The target is a bacterial YdhG-like domain-containing protein.

Target sequence: MERAVREYLADLPSPQKEICRKVRKIILDALPGTAEEFKLGVPWYDGRFYIVGLKDHVNVGFCIDGLTRKELAEFEGKGRLMRHIKIHALREIDHDKLVKLVQ

Starting antibody Fv, with heavy chain (HC) and light chain (LC) each numbered sequentially: VH: QVQLQQSGAELVRPGTSVKISCKASGYTLTGYYIGWVKQRPGHGLEWIGDISLYNGKTNYNEKFKGKATLTADTSSSTAYMQLSSLTSEDSAVYFCATVQVGLGYWGQGTTLTVSS VL: DIQMTQSSSSFSVSLGDRTTITCKASEDIDDDYAWFQQKPGNAPRLLISGNVGRQTGVPSRFSGSGSGKDYTLSITSLQTEDVATYYCQQYLNIPITFGGGTKLEIK

Predicted structure:
Amino acid sequence: MERAVREYLADLPSPQKEICRKVRKIILDALPGTAEEFKLGVPWYDGRFYIVGLKDHVNVGFCIDGLTRKELAEFEGKGRLMRHIKIHALREIDHDKLVKLVQ
Amino acid sequence: QVQLQQSGAELVRPGTSVKISCKASGYTLTGYYIGWVKQRPGHGLEWIGDISLYNGKTNYNEKFKGKATLTADTSSSTAYMQLSSLTSEDSAVYFCATVQVGLGYWGQGTTLTVSS
Amino acid sequence: DIQMTQSSSSFSVSLGDRTTITCKASEDIDDDYAWFQQKPGNAPRLLISGNVGRQTGVPSRFSGSGSGKDYTLSITSLQTEDVATYYCQQYLNIPITFGGGTKLEIK
Repeated sequence: MERAVREYLADLPSPQKEICRKVRKIILDALPGTAEEFKLGVPWYDGRFYIVGLKDHVNVGFCIDGLTRKELAEFEGKGRLMRHIKIHALREIDHDKLVKLVQ
Repeated sequence: QVQLQQSGAELVRPGTSVKISCKASGYTLTGYYIGWVKQRPGHGLEWIGDISLYNGKTNYNEKFKGKATLTADTSSSTAYMQLSSLTSEDSAVYFCATVQVGLGYWGQGTTLTVSS
Repeated sequence: DIQMTQSSSSFSVSLGDRTTITCKASEDIDDDYAWFQQKPGNAPRLLISGNVGRQTGVPSRFSGSGSGKDYTLSITSLQTEDVATYYCQQYLNIPITFGGGTKLEIK
């Protein structure tokens, strides 16, 4: 784990800290060998995905270039290049959905 | 760390063309667009357009279609902007910047002076 | 096109004071906003993006807030190095657009 990522996660309040750590584990387990980078103030994975702890939830960001309209329906937000899913509590984490979306 | 290095200042005559470069280096650039922004002295910022360093896909501000042409060399991680039919209104500082969740990392700027 | 309006072109503020800079979008931009700091002779510097938060190396005295059409940049405990021009940006739709800028000065 890159030092900047470790520090970022450690400084998050609960429950964002625990949510981000679980989401990170899911991503790393689903994509062995993925590049983990700290940029734009958050952890990024393969330059395509990010995790951020916000005031009352966690966003998991996804590069949407090349996705179909049906695939886009899985995401929140209206952004041109990136969209996200919101997670407010540990129990909201859908492991299988996350694995599908990162793959 | 991502860094954007732009080509140097240009002094040119009206009616000519100029090509400005923006070389990206650092971490993974997959999914990065490189955007271009115009800033005239005493004016705000105008987004010209952007281009994917992965596949060369472009998006233009309609105001700059016909004026600016964006290209990229993926093998050198370099984006280019050509400005054509130059007039004094094209005199400005031009920035490149990464685009993902808005503009992120910025180049140092390239000053273009169009003088008769 | 989505217009971004910063109503104040400049503020004079005392060191250590709190100030806010406002930006109004012509349409709901769904938190797809950013704030930039620019000092003379330099490129703009990203301070805050609505989807990823405050950037590394940006002091905690900077914060962004707002929703829908109305967004603010707050600077507490103003320092001399905060003298700059501040721009908002929307990145929801093409063309990406910026506010006109707000110059922050020390009294």

All structures and effects here are computed, by comparing predicted interfaces, and none is measured.

## An isomer in CDR-L3

Can LC I94L swap isoleucine for its close relative? The mutation is expected to hurt. Ile94 packs against the target's Arg80, whereas the leucine mutant cannot be placed reliably on the target. The branch point of the side chain may matter, though the contacts don't show why.

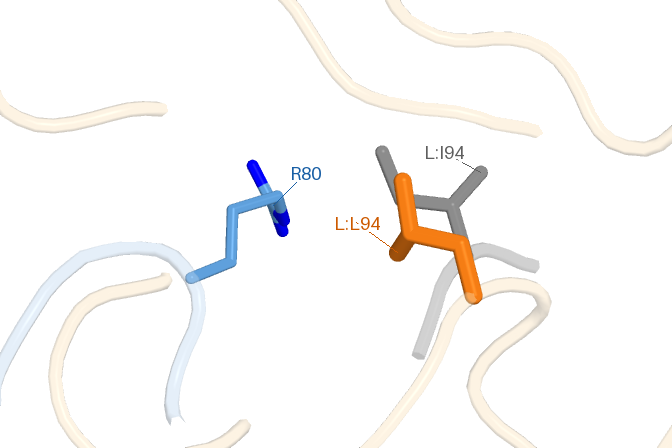
LC I94L beside target Arg80, with the old side chain in gray, the new one in orange and the target in blue. The close-ups each come from a single predicted structure, whose polar contacts are dashed; the text goes by what most predictions agree on, which may be fewer bonds.

## A longer side chain in CDR-L2

What does an extra carbon do in LC V52L? The predicted effect is positive, and this mutant becomes the parent. Valine rests on the target's Val42 and Tyr50. Leucine keeps both and also reaches Leu40, probably filling this hydrophobic patch better. Elsewhere, HC Thr28 gains packing on target Gly47 and HC Val101 on Trp44, while HC Val99 loosens from Leu81.

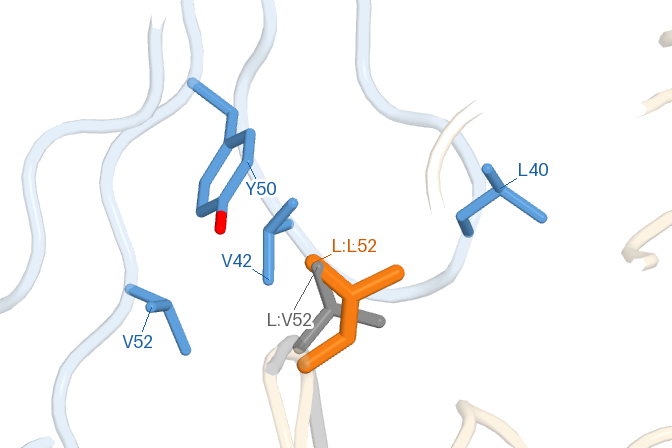
LC V52L with target Leu40, Val42, Tyr50 and Val52.

## An aromatic at LC 56

Does a ring make a difference in LC T56Y? The predicted effect is neutral, so the parent stays. Threonine only grazes the target's Phe38 and Gly41, while tyrosine packs against Phe38. An added contact need not improve the interface.

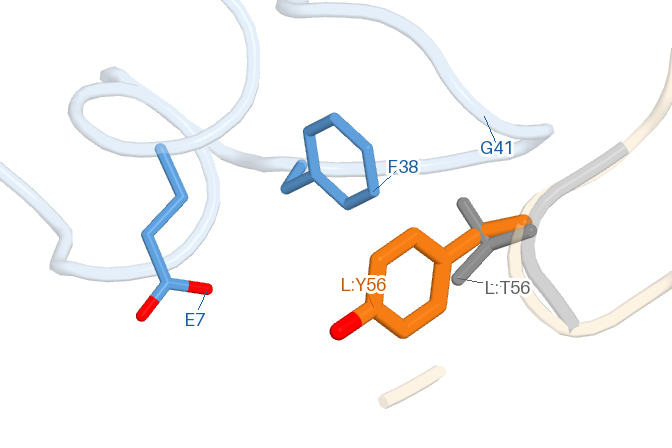
LC T56Y with target Glu7, Phe38 and Gly41.

## Changes across both chains

How do HC N59L, HC Y105S and LC Q55N fare together? They are expected to hurt badly, and no dependable complex emerges. In the parent, HC Asn59 just brushes target Arg80, but HC Tyr105 and LC Gln55 both pack on target Leu40 and hydrogen-bond to its backbone. Shortening both could undo that grip, although no mutation can be blamed individually.

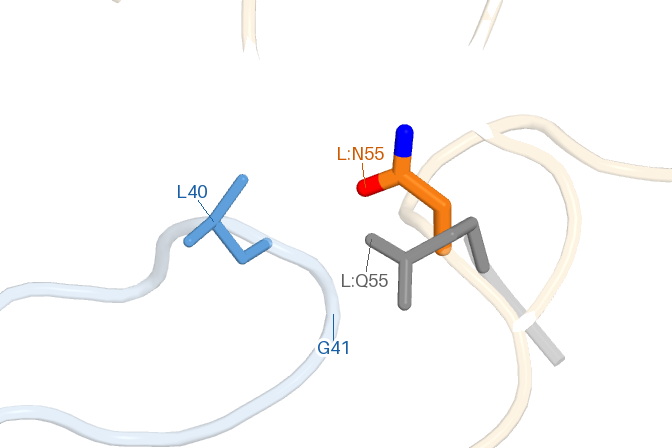
LC Q55N with target Leu40 and Gly41.

## Glycine in CDR-H2

What happens when HC D50G removes an acidic side chain? The predicted effect is strongly negative. Asp50 forms a salt bridge with the target's Arg80, and with glycine the binding mode becomes uncertain. The lost charge pair is a likely cause, though glycine could also loosen the backbone.

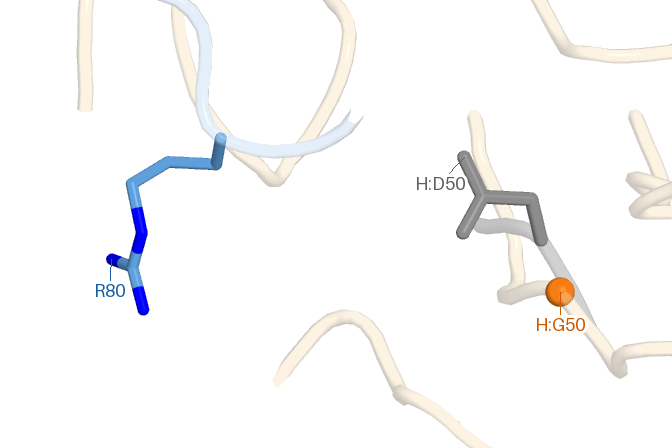
HC D50G with target Arg80.

## A ring in CDR-H3

How does the loop take HC G104Y? This is expected to hurt considerably. Gly104 sits at the edge of contact with target Leu40, and the tyrosine mutant has no trustworthy placement. The ring may be too bulky, or the loop may need glycine's flexibility.

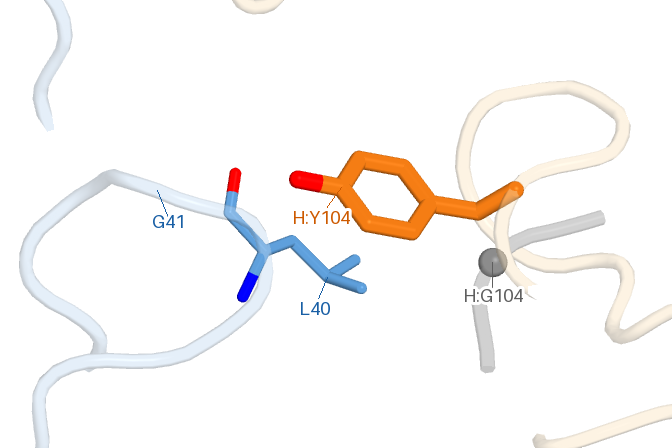
HC G104Y with target Leu40 and Gly41.

## A charge at HC 105

Can lysine stand in for tyrosine in HC Y105K? The predicted effect is negative. Tyr105 packs against the target's Lys39 and Leu40 and hydrogen-bonds to the Leu40 backbone. Lysine makes no lasting contact, and HC Thr28 also slips off target Gly47. Lysine lacks the broad ring, and its charge may be unwelcome beside Lys39.

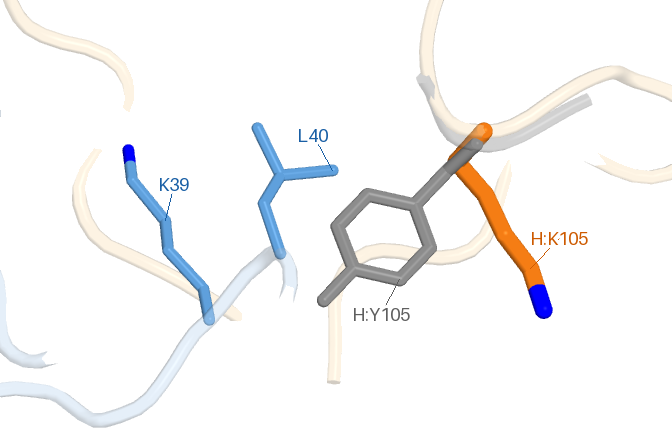
HC Y105K with target Lys39 and Leu40.

## Both CDR3 loops

What comes of combining HC L103V, HC G104T and LC L92Y? The set is expected to hurt. HC 103 has no stable target contact either way, HC Thr104 now packs on target Leu40, and LC Tyr92 lies against Lys78 as leucine does.

HC Asn59 gains packing on target Arg80, and LC Asn51 a hydrogen bond to the target's Asn59. However, HC Thr28 and Thr30 lose their packing on Gly47 and Arg48, which may outweigh those gains.

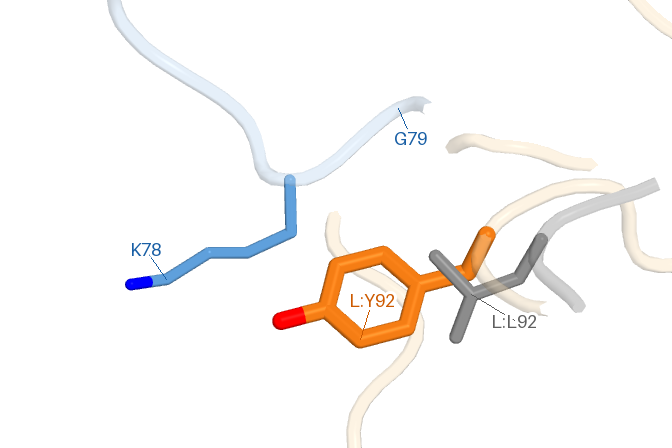
LC L92Y with target Lys78 and Gly79.

## A polar trio

Where do HC N59S, HC Y105Q and LC G53N lead? Their predicted effect is strongly negative, with no reliable docking. In the parent, HC Asn59 and LC Gly53 only skim target Arg80 and Leu54, respectively. Losing the hold of HC Tyr105 on Lys39 and Leu40 is a plausible contributor, given the lysine mutant, but the other mutations may add to the damage.

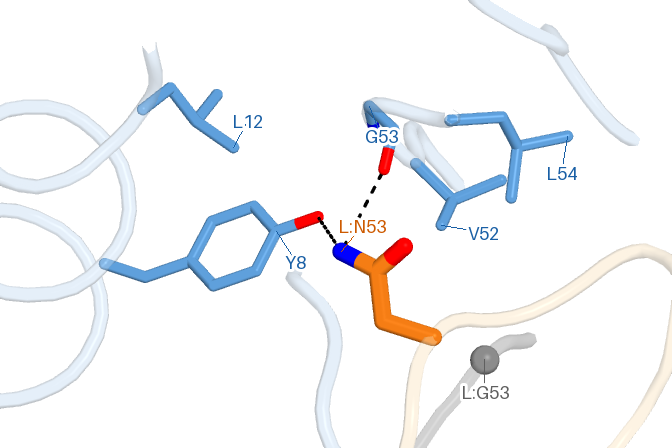
LC G53N with target Tyr8, Leu12, Val52, Gly53 and Leu54.

## Serine in CDR-H2

Can a hydroxyl replace the carboxylate in HC D50S? This is expected to hurt severely. The salt bridge to target Arg80 disappears, and serine finds no consistent partner. New contacts elsewhere don't compensate: HC Val2 packs on target Lys39, HC Val101 packs on Tyr50, and HC Lys57 pairs with Asp65. Since serine and glycine both fare so poorly, the acid itself appears to matter.

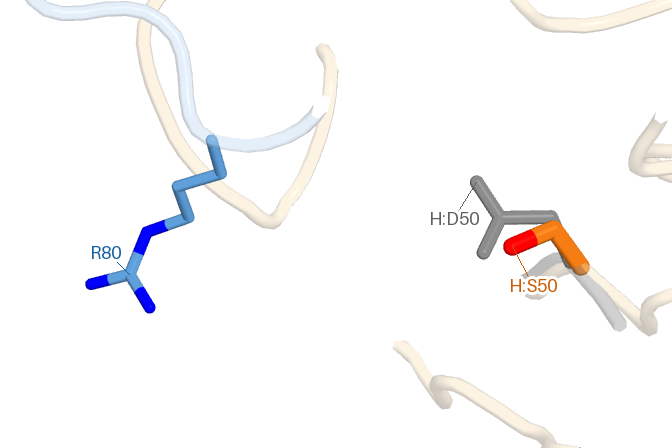
HC D50S with target Arg80.

## An amide at LC 52

What if LC L52Q makes this position polar? The predicted effect is sharply negative. Leucine nestles against the target's Leu40, Val42 and Tyr50, while glutamine leaves the complex poorly defined. Burying an amide in that greasy patch probably costs hydrogen bonds to water with little in return.

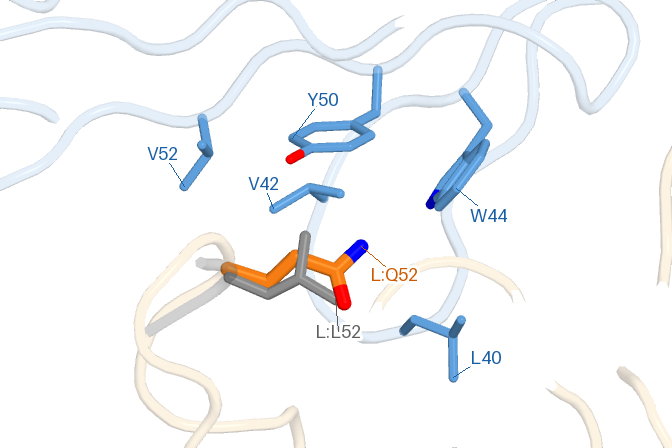
LC L52Q with target Leu40, Val42, Trp44, Tyr50 and Val52.

## Across the HC loops

What do HC Y32D, N55R and V99A do together? They are expected to help greatly, and this mutant becomes the parent. Asn55 hardly reaches target Asp65, but Arg55 packs against it and forms a salt bridge. HC Tyr33 also gains packing and a hydrogen bond there, and HC Thr28 settles against Asp46.

Meanwhile, Asp32 gives up tyrosine's packing and hydrogen bond with target Lys39, and HC Val101 leaves Met82. Ala99, like valine, only brushes Arg80 and Leu81. The network around Asp65 is an appealing explanation for the gain, but no mutant separates the three changes.

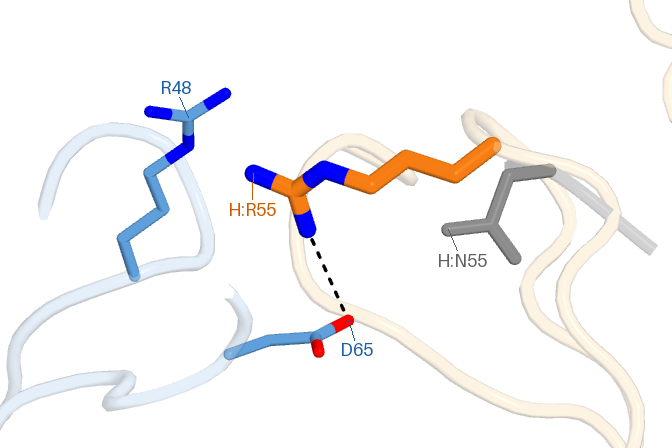
HC N55R with target Arg48 and Asp65.

## More hydrophobic HC loops

How does the new parent respond to HC G31A, K57L and A99L? The predicted effect is negative. Ala31 remains as lightly engaged as glycine with target Gly47, Arg48 and Cys63. Leu57 loses lysine's faint contact with Asp65, while Leu99 now packs on Leu81.

HC Tyr27 gains packing on target Glu37 and HC Val101 on Tyr50, and HC Asp32 pairs with Lys39. But HC Thr30 stops packing on Arg48, as does HC Tyr33 on Asp65, and these losses may count for more.

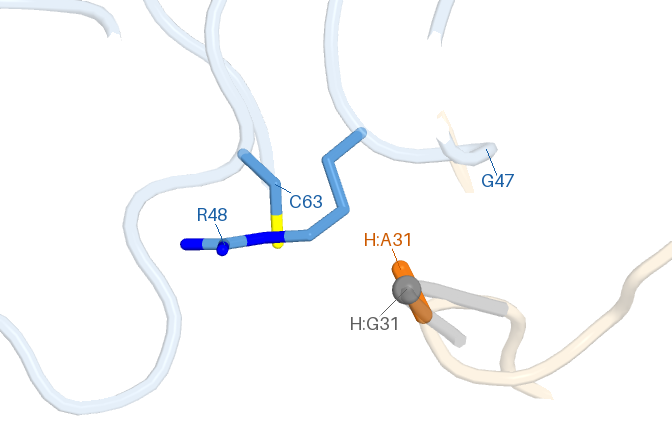
HC G31A with target Gly47, Arg48 and Cys63.

## Glycine in CDR-H3

What follows when HC Q100G strips away a side chain? It is expected to hurt a great deal. Gln100 packs on the target's Trp44 and Met82 and hydrogen-bonds to the Gly47 backbone, whereas glycine merely grazes Leu81 and Met82. Neighboring HC Val101 shifts from Trp44 to Tyr50 and Met82, apparently without making up for glutamine's reach and polar tip.

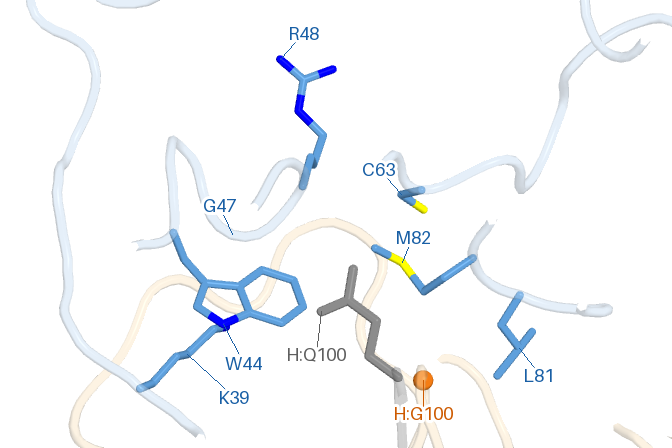
HC Q100G with surrounding target residues, including Trp44, Gly47, Leu81 and Met82.

## Methionine in CDR-L2

Does LC N51M change the picture? It is expected to make little difference, and the parent is kept. Asparagine lightly touches the target's Tyr50, Val52 and His84. Methionine packs on His84, but this seems to add little.

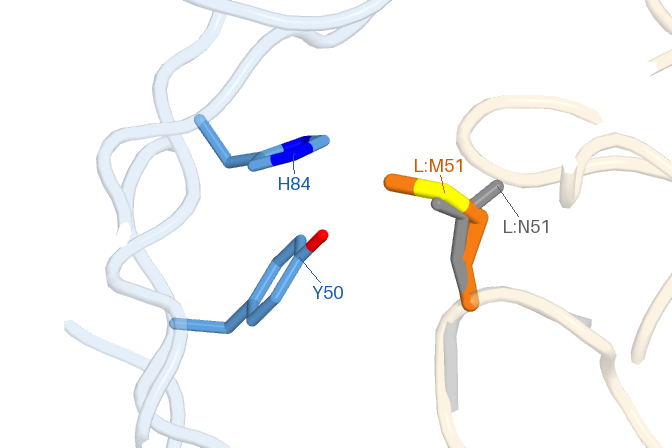
LC N51M with target Tyr50 and His84.

## An amide in CDR-H1

What does HC Y27Q get for trading away a ring? The predicted effect is negative. Tyr27 only skims target Glu37 and Lys39, while glutamine packs on both and hydrogen-bonds to the Phe38 backbone. HC Asp32 also forms a salt bridge with Lys39.

Yet HC Thr28, Thr30 and Tyr33 lose their packing on target Asp46, Arg48 and Asp65, respectively. The tyrosine may support the loop shape that those contacts need.

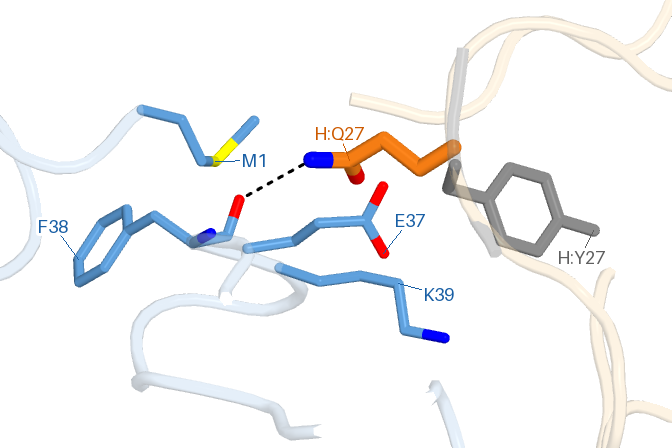
HC Y27Q with target Met1, Glu37, Phe38 and Lys39.

## The resulting design

The best design carries LC V52L with HC Y32D, N55R and V99A. It is predicted to be far better than the start, with a confidently modelled interface.

Its sequence: VH: QVQLQQSGAELVRPGTSVKISCKASGYTLTGDYIGWVKQRPGHGLEWIGDISLYRGKTNYNEKFKGKATLTADTSSSTAYMQLSSLTSEDSAVYFCATAQVGLGYWGQGTTLTVSS VL: DIQMTQSSSSFSVSLGDRTTITCKASEDIDDDYAWFQQKPGNAPRLLISGNLGRQTGVPSRFSGSGSGKDYTLSITSLQTEDVATYYCQQYLNIPITFGGGTKLEIK

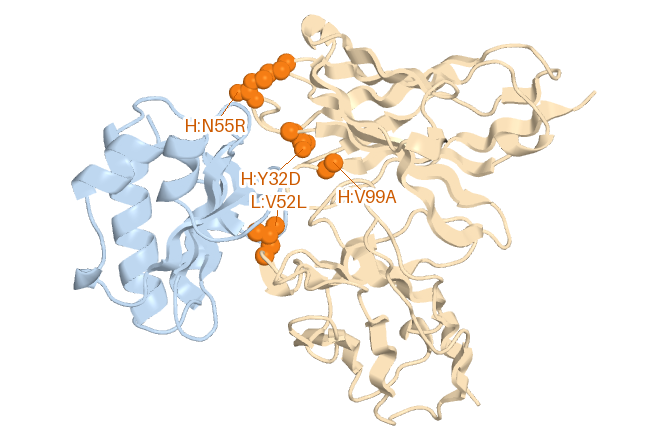
The whole final complex, with the target in pale blue, the binder in pale orange and side chains that differ from the start as orange spheres.

## What this target wants

Around target Leu40 and Tyr50, the predictions favor a hydrophobic side chain at LC 52, with leucine ahead of valine. They also favor tyrosine at HC 105, which joins LC Gln55 in hydrogen-bonding to the Leu40 backbone. HC Gln100 supplies the length and amide to reach Trp44, Met82 and the Gly47 backbone.

Complementary charges are favored too. Target Arg80 calls for an acid at HC 50, with isoleucine alongside at LC 94. Target Asp65 pairs with HC Arg55 and Tyr33, although the arginine is tested only in combination.

The predictions argue against a polar residue at LC 52, a ring at HC 104, lysine at HC 105, and trimming HC Asp50 or Gln100. Extra packing on target Phe38 or His84 brings no clear benefit. Above all, they favor judging the whole interface: mutants that gain contacts while pulling HC Thr28, Thr30 or Tyr33 away from the target come out behind.